Q: The target is an NADH-dependent flavin reductase from Pseudomonadota, and its site spans helices, strands and loops.

Target sequence: MSGIDPRELRNACGGFATGVTVITTRTETGDHGMTANAFMSVSLDPPLVTISLDHKSKMRERIRASGRYAVSILAHDMEHVAWHFAGRHNEDLATILEDRHDLPVVPGAAVIFVTEVAQEIEAGDHTLFIGRVLHLERRDDSEPLLFCSGKFTRVAQPV

Starting minibinder, 87 residues: HEGPRALVRRIVREAPEDEEAERNWVERIYQAMRAQARALDGEEALDELLDEYLDGALGLDNDFARQALAGMLRDVVERRKRELRGE

Structure prediction before any mutation:
């Protein structure tokens, strides 16, 4: 045992406010998506980002098989999309994913990255997937969905 | 009948075994807790229920879903506590 309580660590990490992403890939069995907030920019040259996935995650095995993943950074009005890919399936969203460069993505997302895996790094009970950004899309007029301490929110609006 | 912690651990264990379970395991946990919380009439019992659910959820394979579920479950308990206080 590490001496740090896992629940305390999770709660402390939740105090770091983040955006919300849907991680997607395509395999021989179809398209797959998973909501995550463990996303980070890594490098500008080469253009790299990363995600961190639990070893128990099926998405980890899927990305290892496909060698590619996309990141859809959700807009402020997409909380229902975040839940859909986080174990609260919504039948109205069953066909939401659209194709971008042979990967499924969330349409209307504030930002979309299409990547190929450049490096896998084992980090305790997680794998980091360093992704080389091959394509990106950014919406000029979008605001991000925020997440902090288990709650969704948005950037405060000016008066 | 199995206790709350065992129920959550079972749902978490079953989630990777088929597509339907993988799709709805957060919702199953949430709905089960809503049902059990509505049957409780004491704040200490509600706190114990929450603790058992959160402990059972440590095995979840999605860090985001674990945190979001915890937020939902705390809201369930808080709403029930307000009802018991007459608020």
């Amino acid at each position: 045992m590490s001496g740090i309580d896992p629940r305390e660590l999770r709660n402390a990490c939740g105090g770091f406010a983040t955006g919300v992403t849907v991680i997607t890939t395509r395999t021989e069995t179809g398209d797959h998506g998973m909501t995550a907030n463990a996303f980070m920019s890594v490098s500008l040259d080469p253009p790299l980002v990363t995600i961190s996935l639990d070893h128990k995650s099926k998405m980890r095995e899927r990305i290892r098989a496909s060698g590619r993943y996309a990141v859809s950074i959700l807009a402020h009005d997409m909380e229902h999309v975040a839940w859909h890919f986080a174990g609260r399936h919504n039948e109205d969203l069953a066909t939401i994913l659209e194709d971008r460069h042979d990967l499924p993505v969330v349409p209307g997302a504030a930002v979309i990255f299409v990547t190929e895996v450049a490096q896998e790094i084992e980090a305790g009970d997680h794998t980091l997937f360093i992704g080389r950004v091959l394509h990106l899309e950014r919406r000029d007029d979008s605001e991000p969905l925020l997440f902090c301490s288990g709650k969704f929110t948005r950037v405060a609006q000016p008066v | 009948h199995e206790g709350p912690r065992a129920l959550v651990r079972r749902i978490v264990r079953e989630a990777p075994e088929d597509e339907e379970a993988e799709r709805n395991w957060v919702e199953r946990i949430y709905q089960a807790m809503r049902a059990q919380a509505r049957a409780l009439d004491g704040e200490e019992a509600l706190d114990e229920l929450l603790d058992e659910y959160l402990d059972g959820a440590l095995g979840l394979d999605n860090d985001f879903a674990r945190q979001a579920l915890a937020g939902m479950l705390r809201d369930v308990v808080e709403r029930r506590k307000r009802e018991l206080r007459g608020e």

How do they meet?

A: Binder helix 2 lies along target Gly87 to His89, helix 3 meets target Arg7, and helix 4 rests against target Trp83, Phe147 and Phe152. All structures and binding effects here come from computation rather than experiment.

Q: Each trial is compared with the baseline, the best design so far. What does p.Arg66Tyr do?

A: It is predicted to strengthen binding and is carried forward. This helix 4 position trades a salt bridge with target Asp54 for packing against target Arg10, while binder Leu58 and Leu60 gain backbone hydrogen bonds to that arginine. An aromatic ring plausibly suits Arg10 better than another positive charge does.

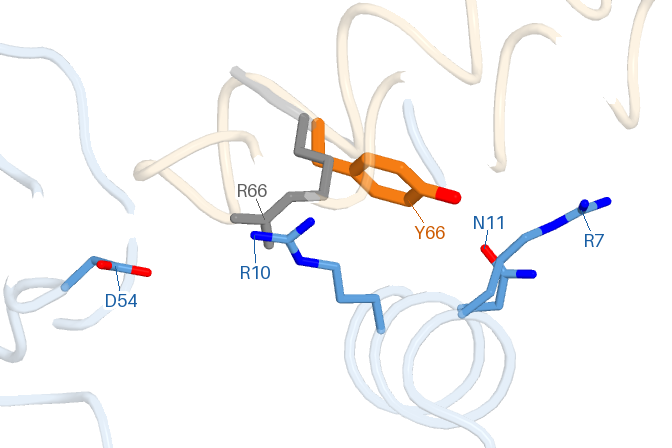
p.Arg66Tyr is shown with the old side chain gray, the new one orange, and target Arg7, Arg10, Asn11 and Asp54 blue. In every panel, a dashed line is a polar contact in that particular model; the text follows the consensus of the predictions, so the two can differ.

Q: What about p.Asp51Trp + p.Leu58Gln, in helix 3?

A: The pair ranks about level, so the baseline stays. Trp51 rests against target Arg7, giving up aspartate's salt bridge and backbone hydrogen bond to it. Gln58 preserves leucine's contacts with target Arg7 and Arg10.

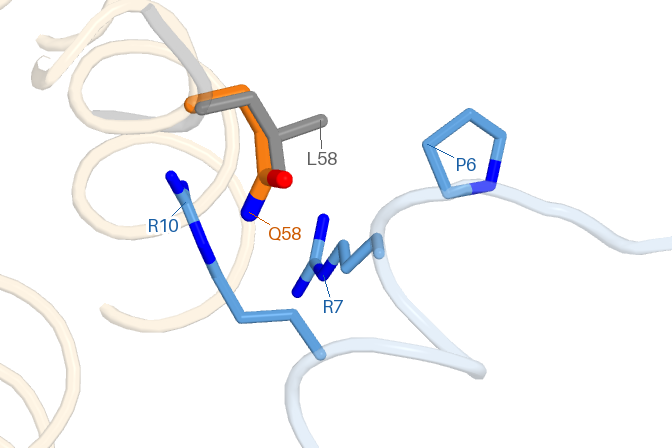
p.Leu58Gln is shown with target Pro6, Arg7 and Arg10.

Q: And p.Trp25His + p.Ala57Trp?

A: Predicted binding is weaker, and both are dropped. His25 in helix 2 keeps the backbone hydrogen bond with target Gly87 but loses the packing there. Trp57 in helix 3, like alanine, only grazes target Arg10. Either replacement could be responsible.

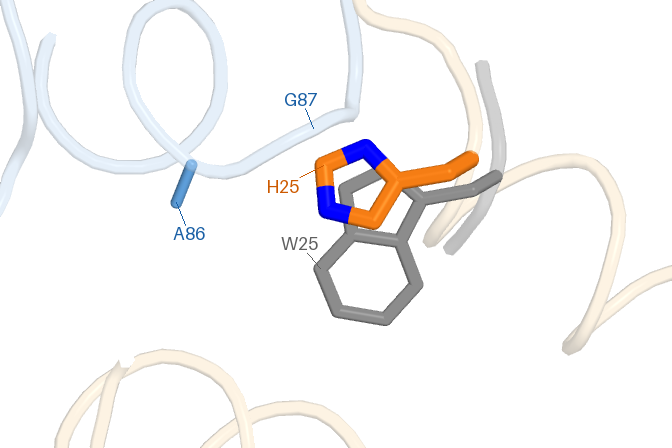
p.Trp25His is shown with target Ala86 and Gly87.

Q: How does p.Asn24Tyr + p.Met72Ala fare?

A: Expected affinity hardly changes, and neither is kept. Tyr24 in helix 2 reaches target His89 and hydrogen-bonds to target Glu91, while Ala72 in helix 4 loses methionine's packing against target Trp83 and Arg88.

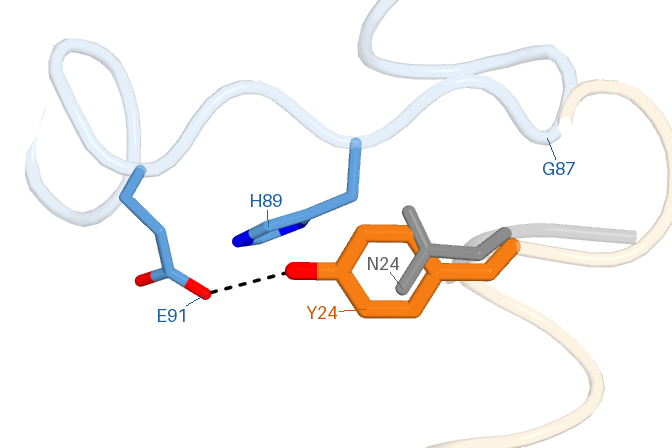
p.Asn24Tyr is shown with target Gly87, His89 and Glu91.

Q: What comes of p.Asp55Asn + p.Ala57Val, in helix 3?

A: The modelled interface deteriorates sharply, so the baseline stands. Asn55 offers target Arg7 a hydrogen bond in place of a salt bridge, and Val57 hardly reaches target Arg10. Lost charge pairing may matter, as may valine's poor fit to helices, but the trial cannot separate them.

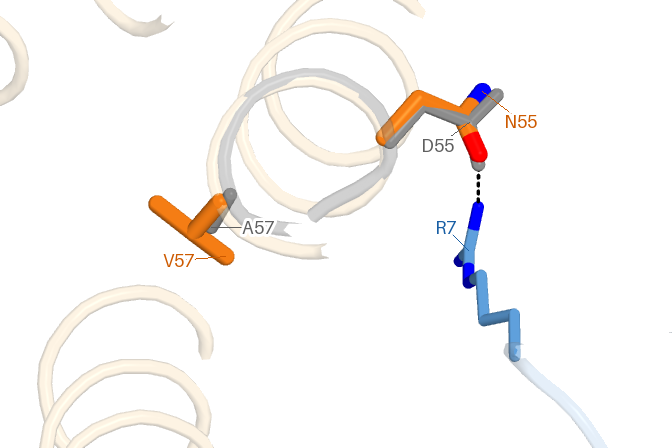
p.Asp55Asn + p.Ala57Val is shown with target Arg7.

Q: What does p.Asp51Trp do alone?

A: It ranks lower and is set aside. Packing again replaces the salt bridge and backbone hydrogen bond to target Arg7, and binder Leu54 loses contact with that arginine. This suggests Arg7 prefers an acidic partner, though the contacts do not clearly explain why the earlier pairing with Gln58 holds level.

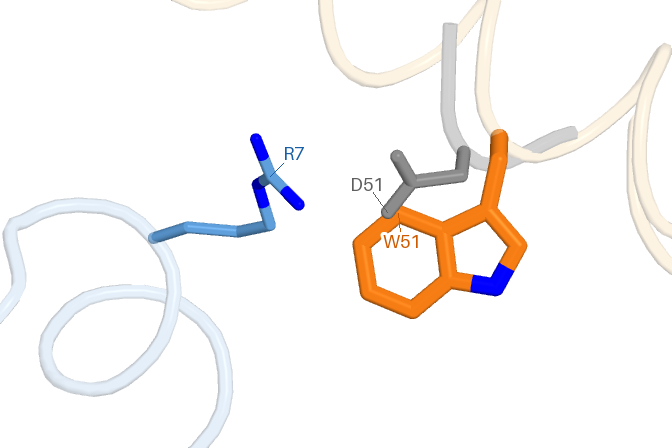
p.Asp51Trp is shown with target Arg7.

Q: And p.Leu60Met, in the loop before helix 4?

A: Predicted binding is much the same, so leucine stays. Both residues hydrogen-bond to target Arg10 through the backbone, which may be why the side chain makes little difference.

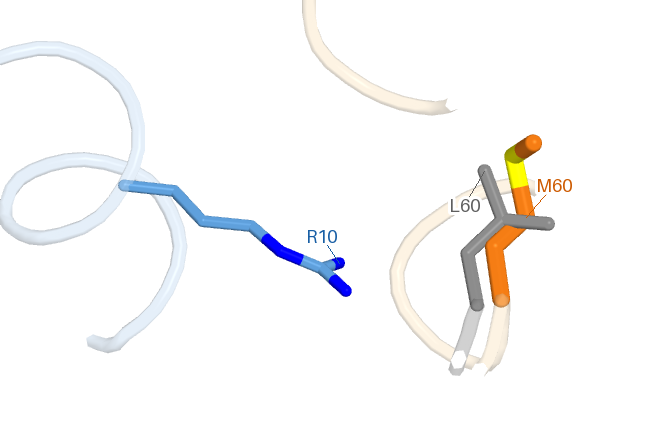
p.Leu60Met is shown with target Arg10.

Q: How about p.Leu58Glu + p.Tyr66Trp?

A: It ranks alongside the baseline and is not adopted. Glu58 keeps the backbone hydrogen bond to target Arg10 but stops packing against target Arg7, while the larger ring of Trp66 spreads across target Arg7, Arg10 and Asn11. A loss and a gain may cancel.

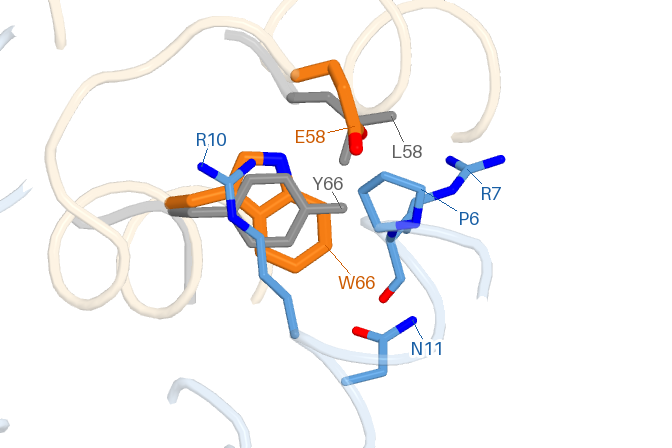
p.Leu58Glu + p.Tyr66Trp is shown with target Pro6, Arg7, Arg10 and Asn11.

Q: What happens with p.Pro16Glu, in helix 1?

A: Expected affinity is about the same, and the baseline is unchanged. Glu16 retains the backbone hydrogen bond to target Lys58. Binder Ala15 and Glu22 add contacts with that lysine, without evident benefit.

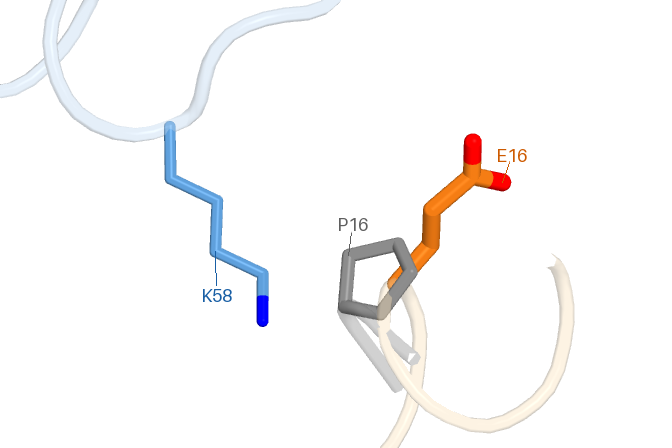
p.Pro16Glu is shown with target Lys58.

Q: And p.Asp63Glu + p.Asp75Gln, in helix 4?

A: The ranking holds steady, so neither is kept. The longer Glu63 preserves the salt bridge with target Arg10 and adds packing against it. Neutral Gln75 loses the salt bridge with target Lys151 and finds no lasting partner.

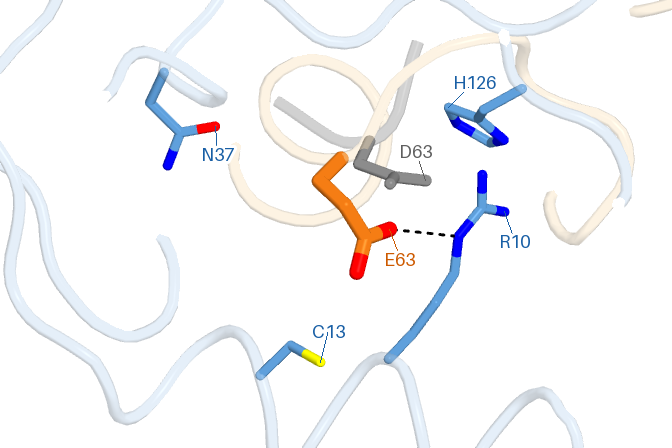
p.Asp63Glu is shown with target Arg10, Cys13, Asn37 and His126.

Q: What does p.Pro16Leu do?

A: It is expected to enhance affinity and joins Tyr66 in the baseline. Leu16 keeps the backbone hydrogen bond to target Lys58 and now lies against target Lys56. Binder Ala15 and Glu19 gain contacts with Lys58, and Glu19 forms a salt bridge with target Arg62. Since glutamate brings no gain here, the likely benefit is nonpolar contact with the lysine's carbon chain, beyond simply removing proline.

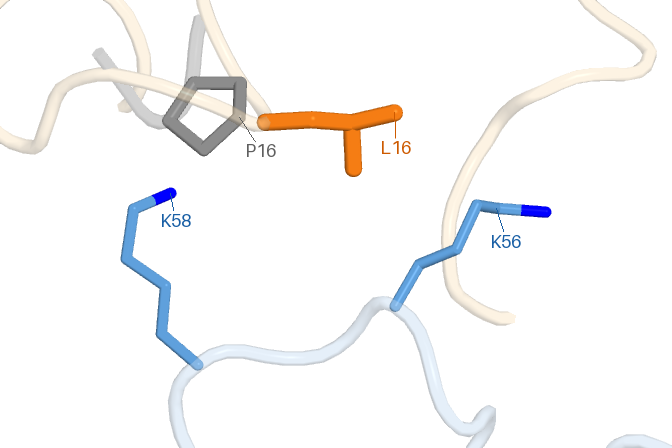
p.Pro16Leu is shown with target Lys56 and Lys58.

Q: How does p.Ala68Glu fare, in helix 4?

A: Predicted binding is far weaker, so alanine stays. Ala68 sits against target Trp83 and Phe147. Glutamate exchanges that packing for a hydrogen bond to Trp83, and binder Met72 loses its contact with the same ring. A larger, charged group is probably costly to bury on this aromatic surface.

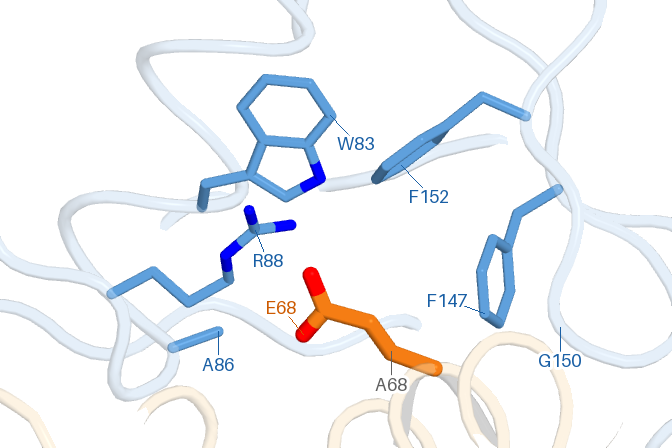
p.Ala68Glu is shown with target Trp83, Ala86, Arg88, Phe147, Gly150 and Phe152.

Q: What about p.Val26Thr + p.Asp61Arg?

A: The pair is expected to reduce affinity and is dropped. Thr26 in helix 2 keeps valine's contacts, adding target Trp83 and a hydrogen bond to the backbone of target Ala86. In the loop, Arg61 gains a salt bridge with target Asp125 but stops packing against target Lys56 and Ser57 and brings positive charge near that lysine. Binder Leu16, Asp51 and Gly59 lose backbone hydrogen bonds to the target. Repulsion is a plausible cause, though neither replacement is tested alone.

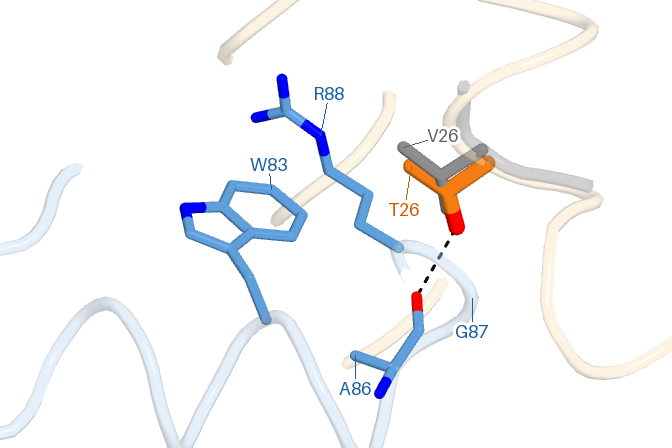
p.Val26Thr is shown with target Trp83, Ala86, Gly87 and Arg88.

Q: And p.Asp75Gln by itself?

A: Predicted binding is essentially unchanged, and the baseline keeps aspartate. The salt bridge with target Lys151 disappears again, so it seems to contribute little.

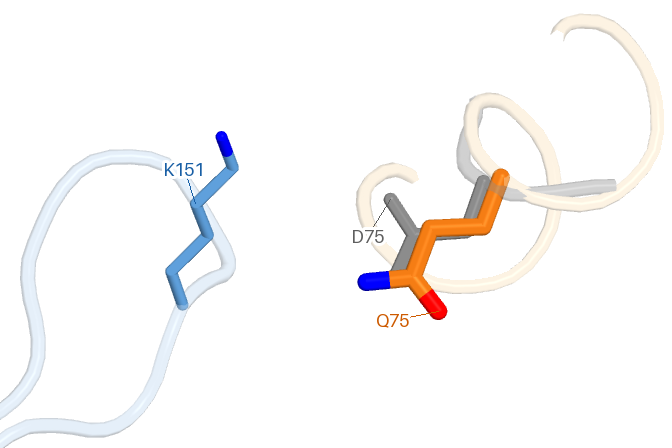
p.Asp75Gln is shown with target Lys151.

Q: What comes of p.Trp25Ala + p.Met72Leu?

A: The modelled interface improves, and both enter the baseline. Ala25 makes a backbone hydrogen bond with target Gly87 in place of tryptophan's packing, while Leu72 covers target Trp83 and Arg88 as methionine does. Binder Glu27 gains contacts with target Gly87 and Arg88, and binder Asp63 hydrogen-bonds to target His126. Less bulk may let helix 2 settle against the target loop, or leucine may fit better; the credit belongs to the pair.

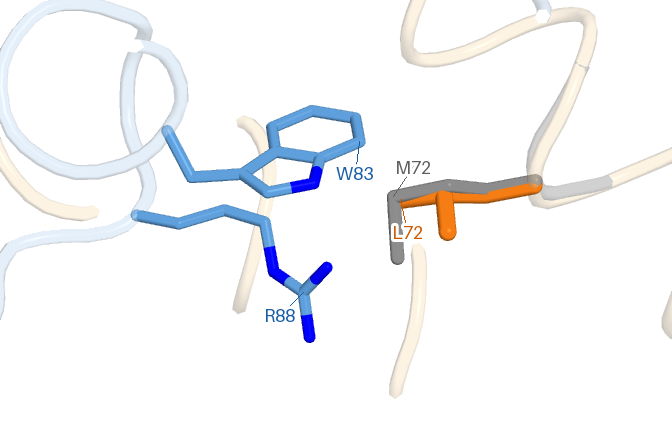
p.Met72Leu is shown with target Trp83 and Arg88.

Q: How about p.Ala68Thr?

A: It is predicted to weaken binding and is not kept. Thr68 touches target Phe152 as well as Trp83 and Phe147, but binder Ala25 loses its backbone hydrogen bond with target Gly87. Together with the glutamate result, this suggests a spot suited to a small, nonpolar side chain.

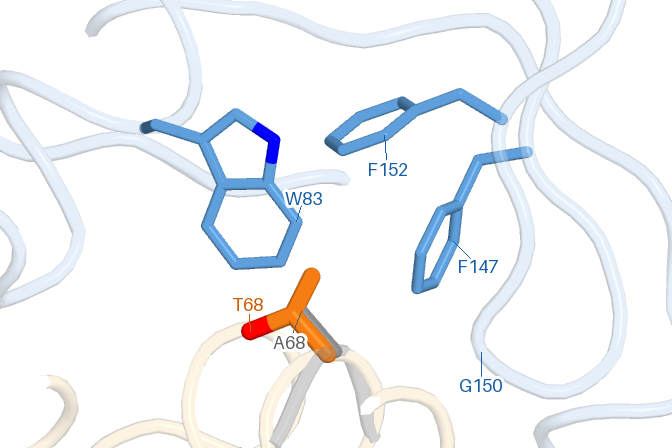
p.Ala68Thr is shown with target Trp83, Phe147, Gly150 and Phe152.

Q: What does p.Glu27Lys do, in helix 2?

A: It ranks about the same, so glutamate remains. Lysine loses the salt bridge with target Arg88 but still lies against it and keeps the backbone hydrogen bond with target Gly87. Charge appears secondary here.

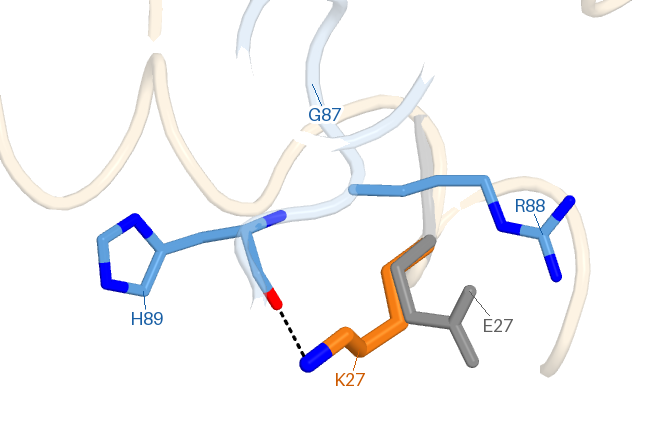
p.Glu27Lys is shown with target Gly87, Arg88 and His89.

Q: And p.Asn24Tyr alone?

A: Expected affinity stays level, and the baseline stands. Where asparagine only brushes target Gly87 and His89, tyrosine packs against His89 and hydrogen-bonds to target Glu91. The contacts do not explain why this brings no gain.

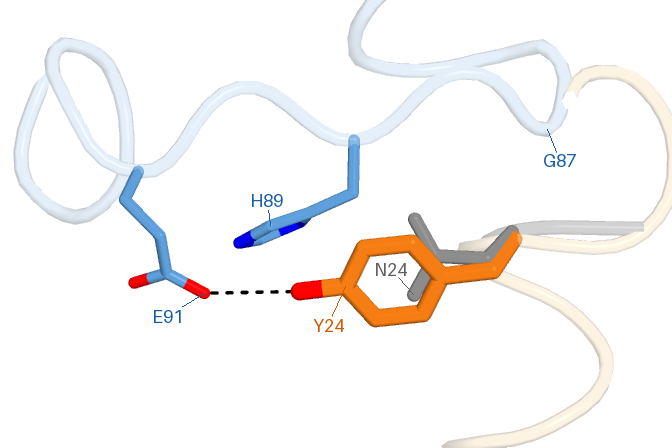
p.Asn24Tyr is shown with target Gly87, His89 and Glu91.

Q: Which design ranks highest overall?

A: The one carrying p.Pro16Leu + p.Trp25Ala + p.Arg66Tyr + p.Met72Leu. It ranks far higher than the start, and its interface is predicted with confidence.

Final sequence: HEGPRALVRRIVREALEDEEAERNAVERIYQAMRAQARALDGEEALDELLDEYLDGALGLDNDFAYQALAGLLRDVVERRKRELRGE

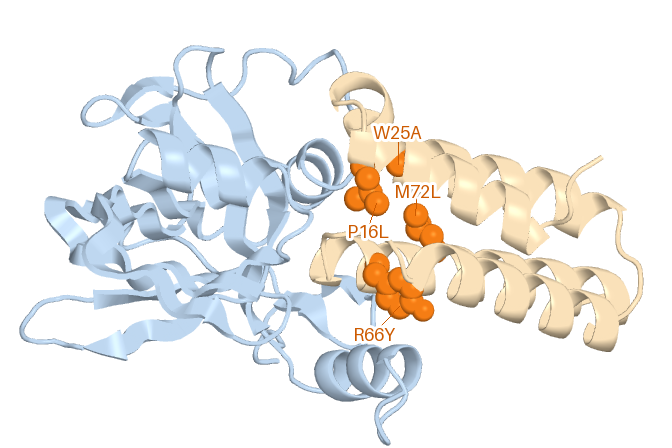
The whole complex is shown with the target pale blue, the binder pale orange, and side chains that differ from the start as orange spheres.

Q: What does this target want from a binder?

A: The predictions favor a nonpolar face on helix 4. Binder Phe64, never varied, nestles among target residues including Val20, Phe147 and Phe152, with a small Ala68 against target Trp83 and Phe147. They also favor an aromatic ring at binder position 66 beside target Arg10, leucine at 16 against target Lys56, and Ala25 together with Leu72. Acidic partners for target Arg7 appear useful at binder position 51 and, less certainly, 55.

They disfavor larger or polar side chains at binder position 68 and possibly positive charge at 61, near target Lys56. Extra bulk at binder position 57 is suspect, though it appears only in paired replacements. The salt bridges from binder positions 27 and 75 seem dispensable, and added contacts alone do not ensure stronger predicted binding.